# Side-chain replacements in a nanobody against a DUF6922 protein

The target is a DUF6922 domain-containing protein from the Microgenomates group: MSNQTLPEYVTKYFWGDDLSQLSLENNESYIVQTILNIGDQQAVKWLLSAVDRSSIINRLPQLKLTPQSANFWNIYLS

The starting binder is a 118-residue nanobody: QVKLEESGGGLVQAGGSLRLSCAASGRTSSIYQAGWFRQTPGKERELVAAINFVDGRTHYADSVKGRFTISRDNAKSTVYLQMNSLKPEDTAVYYCAALLFGSSDDYWGPGTQVTVSS

Numbering is sequential along each chain and follows no antibody scheme. All structures are modelled, and all binding effects are predicted from them rather than measured.

The site combines target loop residues, including Trp15, Gly16 and Asp17, with helical residues such as Tyr13, Thr34, Asn37 and Ile38. Initially, binder Gln33, Phe37, Leu47, Ala50, Ala97 and Leu99 surround target Trp15, while binder Tyr32, Phe101 and Gly102 meet target Asn37.

## 1. p.Thr58Ile

The p.Thr58Ile mutant is assessed first, and its predicted binding is stronger than that of the starting design. Neither side chain at this CDR2 position makes a lasting target contact, so the interface does not explain the gain. Ile58 is carried forward.

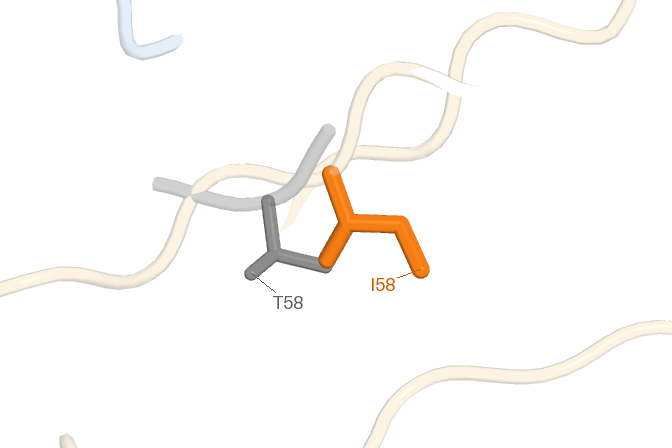
Close-up of p.Thr58Ile, with the old side chain gray and the new one orange; target residues, blue in other close-ups, are too distant to appear. These views use one predicted model apiece and draw its polar contacts as dashes; some don't hold up in repeat predictions, and the text doesn't count them.

## 2. p.Leu99Phe

The prediction for p.Leu99Phe is a large setback. In CDR3, Leu99 rests against target Trp15 and Ile38, whereas the mutant cannot be placed reliably on the target. The larger ring may be hard to accommodate in these surroundings, and the mutant is dropped.

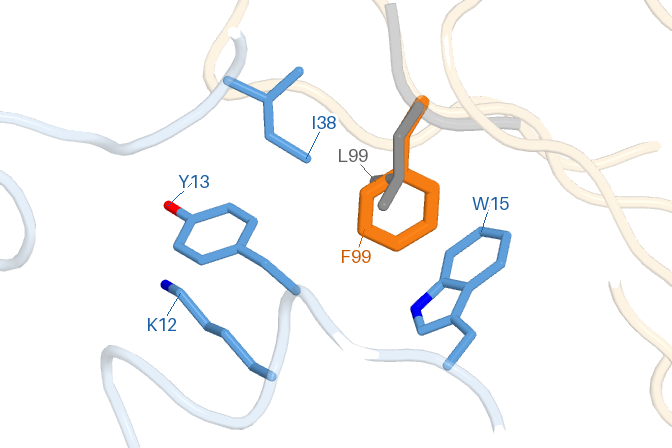
p.Leu99Phe superimposed on the earlier pose, beside target Tyr13, Trp15 and Ile38.

## 3. p.Leu99Phe/p.Asp106Glu

With p.Leu99Phe/p.Asp106Glu installed, the nanobody is expected to be a far superior binder. Phe99 retains the contacts with target Trp15 and Ile38 and adds target Tyr13. Glu106, one methylene longer than aspartate, lies against the tryptophan that Asp106 only grazes. Phenylalanine thus appears to need this partner, although Glu106 is untested alone. Both are kept.

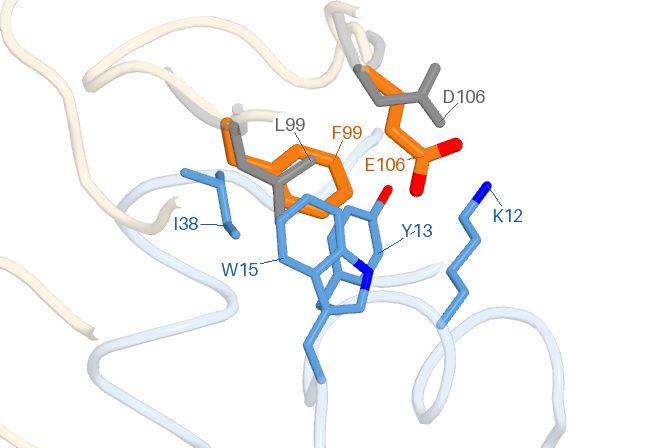
p.Leu99Phe/p.Asp106Glu with target Lys12, Tyr13, Trp15 and Ile38.

## 4. p.Tyr32Leu

By the model's reckoning, p.Tyr32Leu binds far more weakly than the best design so far. Tyr32 in CDR1 covers target Thr34, Asn37 and Ile38 and hydrogen-bonds to the threonine. The mutant has no dependable bound arrangement, perhaps because leucine cannot span this helical surface. Tyrosine stays.

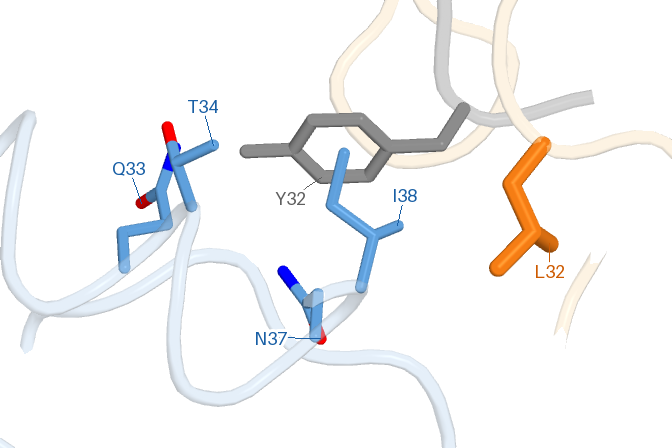
p.Tyr32Leu with target Gln33, Thr34, Asn37 and Ile38.

## 5. p.Ser103Asp

For p.Ser103Asp, computed binding is stronger than that of the best design so far. Serine and aspartate both merely brush target Asn37 and Ile38. Elsewhere, binder Arg57 gains a hydrogen bond to target Tyr30, so the benefit may be indirect. Asp103 is retained.

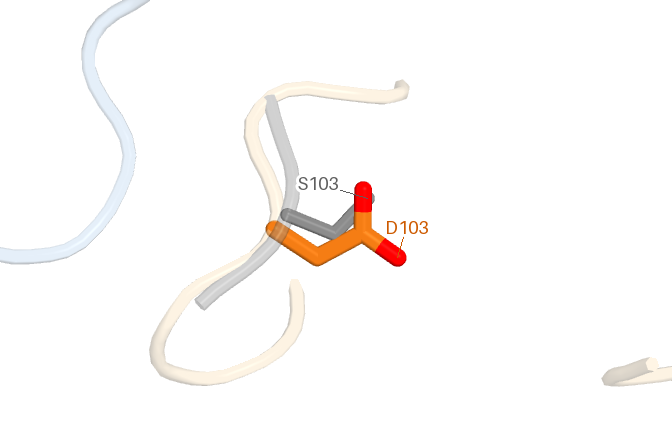
Close-up of p.Ser103Asp, with no target residue near enough to be drawn.

## 6. p.Gln33Glu/p.Ile58Thr

The pair p.Gln33Glu/p.Ile58Thr amounts to a predicted setback. Binder residue 33 stays against target Trp15, but its hydrogen bond moves from the backbone of target Tyr13 to that of Trp15, plausibly because glutamate lacks the amide donor. Residue 58 still has no stable contact, yet its reversion undoes an earlier gain. Either replacement could be responsible, and neither is kept.

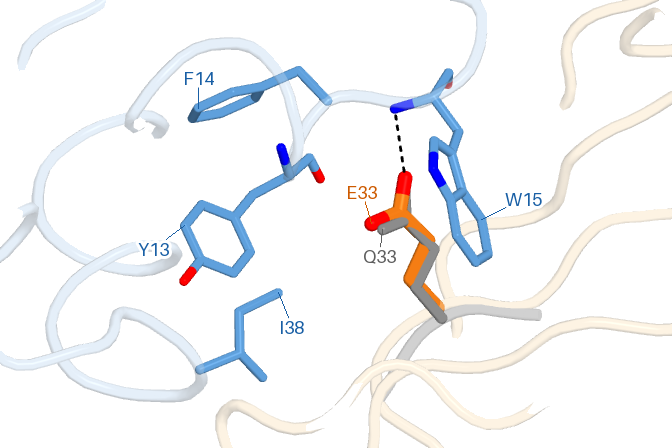
p.Gln33Glu with target Tyr13, Phe14, Trp15 and Ile38.

## 7. p.Phe101Tyr/p.Ser104Trp/p.Glu106Leu

Carrying p.Phe101Tyr/p.Ser104Trp/p.Glu106Leu, the binder is predicted to be far inferior. Each position keeps its target partners: Asn37 and Thr66 for 101, Asp40 for 104, and Trp15 for 106. Binder His59 loses contact with target Asp17, but the contacts explain little of so large a decline. The combination is discarded.

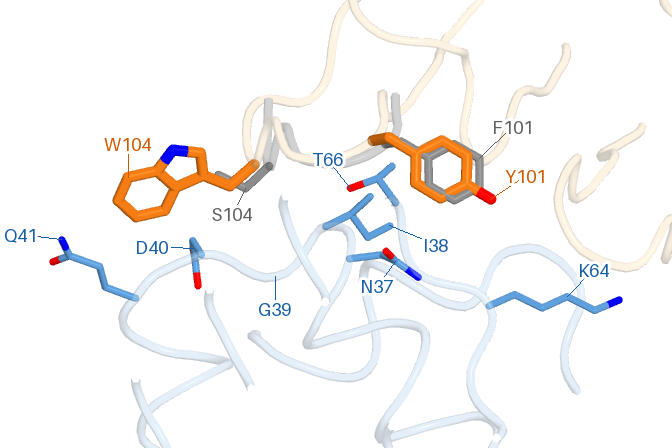
p.Phe101Tyr/p.Ser104Trp with target residues including Asn37, Asp40 and Thr66.

## 8. p.Tyr32Ile

The model rates p.Tyr32Ile a much weaker binder than the best design so far. Isoleucine reaches target Asn37 and Ile38 but not Thr34, and binder His59 loses target Asp17. New contacts from binder Phe101 to target Gln68 and Ser69 do not compensate, nor does a hydrogen bond from binder Ser104 to the target Ile38 backbone. As with leucine, the aromatic ring's reach seems to be missed, and Tyr32 remains.

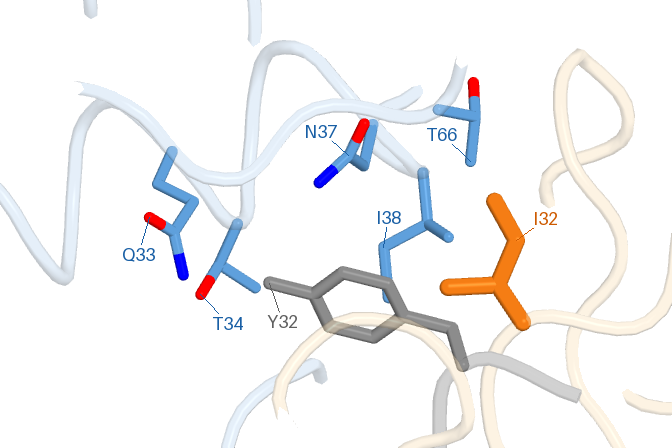
p.Tyr32Ile with target residues including Thr34, Asn37 and Ile38.

## 9. p.His59Trp

Here the mutant is p.His59Trp, and its predicted binding is on par with that of the best design so far. Both rings touch target Gly16 and hydrogen-bond to its backbone, though tryptophan gives up target Asp17. A ring NH, which both offer, may be what matters. His59 is left in place.

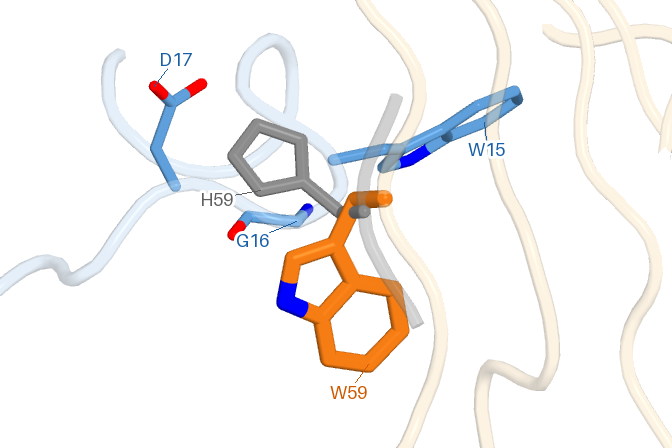
p.His59Trp with target Trp15, Gly16 and Asp17.

## 10. p.Arg57Gly

The computed verdict on p.Arg57Gly is a major setback. Arg57 in CDR2 forms a salt bridge with target Asp17 and lies against target Tyr30, hydrogen-bonding to it. Glycine preserves none of this, and binder His59 also loses Asp17. That carboxylate probably benefits from a positive partner, and arginine stays.

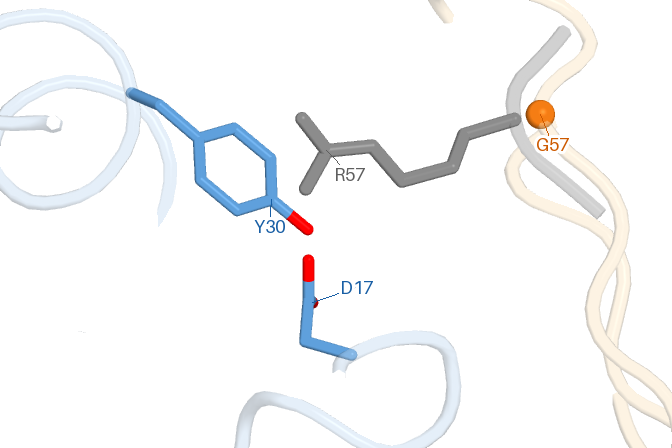
p.Arg57Gly with target Asp17 and Tyr30.

## 11. p.Gly35Glu

With p.Gly35Glu in place, binding is expected to be far poorer. Binder Gly35 sits just within reach of target Trp15, and the mutant yields no convincing complex. Glutamate would plausibly push bulk and charge into the largely nonpolar pocket around the indole. Glycine is retained.

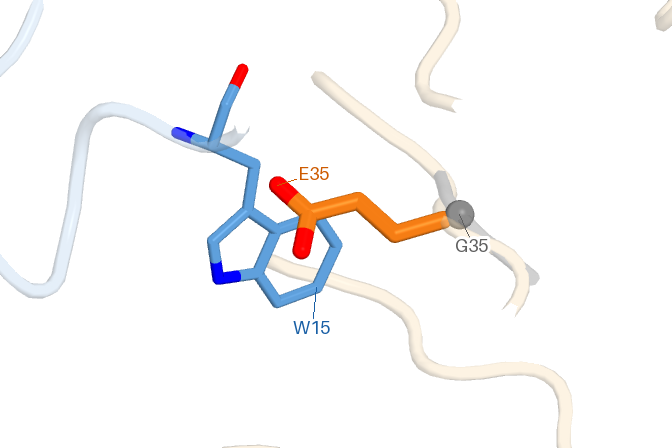
p.Gly35Glu superimposed on the earlier pose, beside target Trp15.

## 12. p.Gly102Ile

As modelled, p.Gly102Ile is a far weaker binder than the best design so far. Gly102 in CDR3 forms a main-chain hydrogen bond with the backbone of target Asn37, while the mutant's placement is uncertain. A bulky side chain may disturb this close approach, and the replacement is rejected.

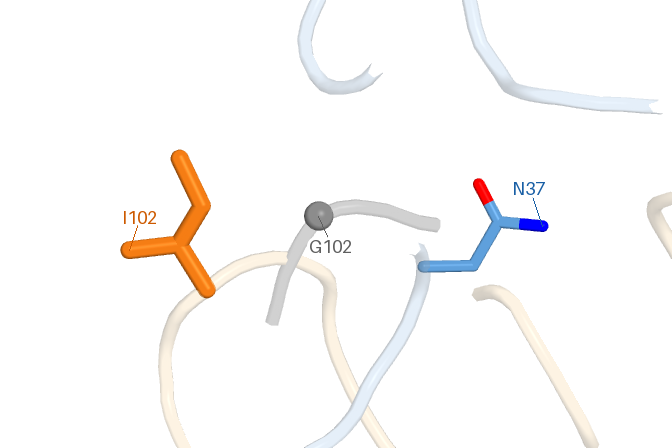
p.Gly102Ile with target Asn37.

## 13. p.Ala50Arg/p.Val54Ser/p.Phe101Tyr

In the case of p.Ala50Arg/p.Val54Ser/p.Phe101Tyr, predicted binding is stronger than that of the best design so far. Arg50 keeps alanine's contact with target Trp15, adding a hydrogen bond to its backbone and a salt bridge to target Asp17. Ser54 stays against target Lys64, and both it and binder Tyr32 gain hydrogen bonds to target Gln33. Tyr101, like phenylalanine, meets target Asn37 and Thr66.

These polar gains apparently outweigh two losses: the hydrogen bond from binder Arg57 to target Tyr30, and the contact of binder His59 with target Asp17. No single replacement can be credited, and all three are carried forward.

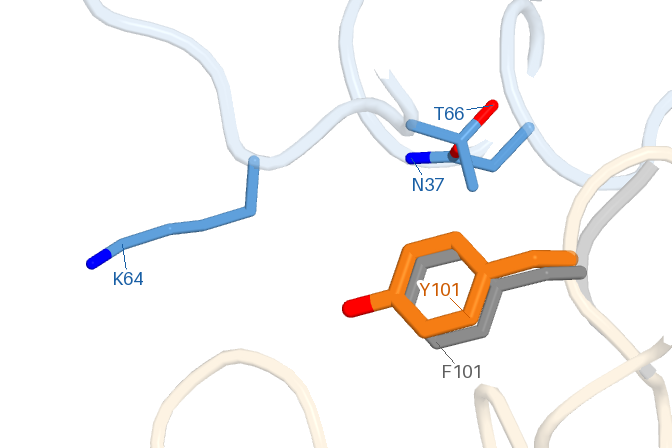
p.Phe101Tyr with target Asn37, Lys64 and Thr66.

## 14. p.Gly35Ser/p.Phe99Tyr/p.Asp103Asn

For p.Gly35Ser/p.Phe99Tyr/p.Asp103Asn, the prediction is a severe setback. No reliable complex emerges for comparison. Binder Gly35 and Phe99 border target Trp15, where added hydroxyls may fit poorly, while Asn103 removes a charge at the edge of target Asn37 and Ile38. Their effects cannot be separated, and none is kept.

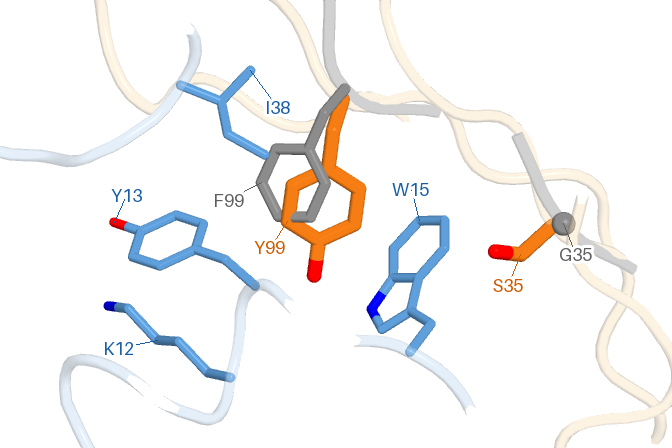
p.Gly35Ser/p.Phe99Tyr superimposed on the earlier pose, beside target Tyr13, Trp15 and Ile38.

## 15. p.Tyr101Gln/p.Gly102Phe

Once p.Tyr101Gln/p.Gly102Phe is installed, the nanobody is expected to bind much less well. Gln101 still touches target Thr66 but exchanges packing against target Asn37 for a hydrogen bond. Phe102 preserves the backbone bond and adds target Ser69 and Phe72, while binder Tyr32 loses its hydrogen bond to target Thr34. The new contacts may come at the expense of the neighbouring fit, and the pair is dropped.

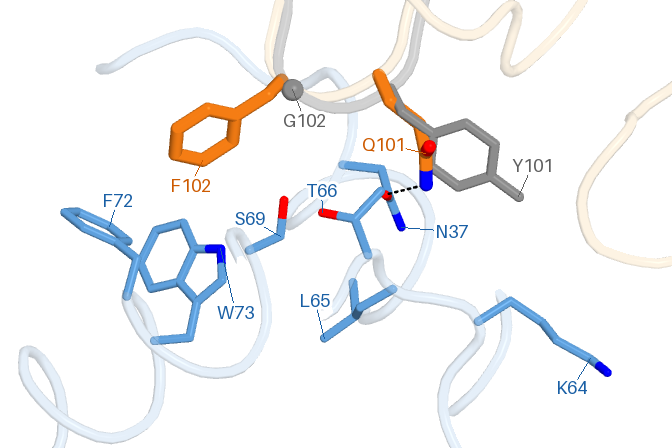
p.Tyr101Gln/p.Gly102Phe with target residues including Asn37, Thr66, Ser69 and Phe72.

## 16. p.Ala98Ser/p.Phe99Val

The model judges p.Ala98Ser/p.Phe99Val far weaker than the best design so far. Binder residue 98 only skims target Trp15 in either form. Val99 holds target Trp15 and Ile38 but falls short of Tyr13. Losing that aromatic contact is a plausible cause, though serine may contribute. Neither is adopted.

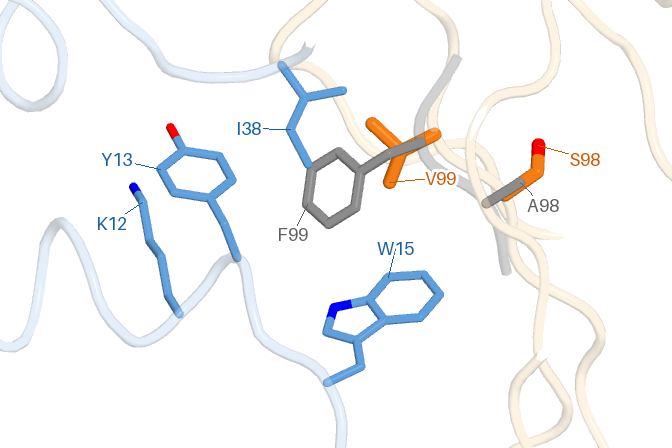
p.Ala98Ser/p.Phe99Val with target Lys12, Tyr13, Trp15 and Ile38.

## 17. p.Arg50Asp/p.Gly102Phe/p.Glu106Lys

The mutant assessed here is p.Arg50Asp/p.Gly102Phe/p.Glu106Lys, and its computed binding is far weaker than that of the best design so far. Its position on the target is unresolved. Asp50 could repel target Asp17, Lys106 reverses a charge beside target Trp15, and Phe102 adds bulk near target Asn37. Any of these could contribute, and all are discarded.

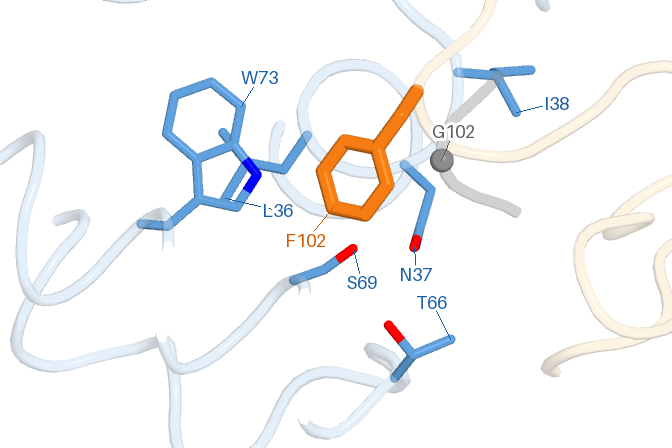
p.Gly102Phe superimposed on the earlier pose, with target residues including Asn37, Ser69 and Trp73.

## The resulting design and the target's preferences

The best design overall is mutant 13, predicted to bind far better than the starting nanobody. It carries p.Ala50Arg/p.Val54Ser/p.Thr58Ile/p.Leu99Phe/p.Phe101Tyr/p.Ser103Asp/p.Asp106Glu, and its interface is modelled with confidence.

Its sequence is: QVKLEESGGGLVQAGGSLRLSCAASGRTSSIYQAGWFRQTPGKERELVARINFSDGRIHYADSVKGRFTISRDNAKSTVYLQMNSLKPEDTAVYYCAAFLYGDSDEYWGPGTQVTVSS

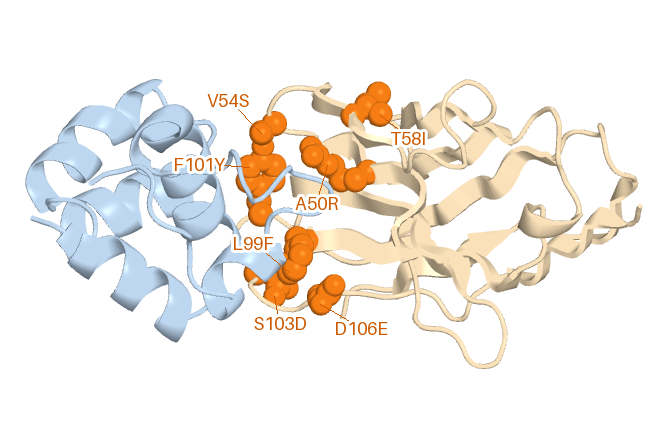
The whole final complex, with the target pale blue, the binder pale orange and side chains that differ from the start as orange spheres.

The predictions favor a close enclosure of target Trp15 by binder Gln33, Phe37, Leu47 and Ala97, with Phe99 accompanied by Glu106 and with glycine at 35. Target Asp17 appears to want an arginine, supplied first by binder position 57 and finally by 50. Beside target Gly16, either histidine or tryptophan serves at binder position 59.

Along the target helix bearing Thr34, Asn37 and Ile38, the favored binder has tyrosine at 32, glycine at 102 and probably an aromatic ring at 101. Binder Ser54 adds a hydrogen bond whose separate value is unknown, while Ile58 and Asp103 help with little or no direct contact. The predictions argue against aliphatic replacements at 32, bulk at 35 or 102, and leaving target Asp17 without a positive partner.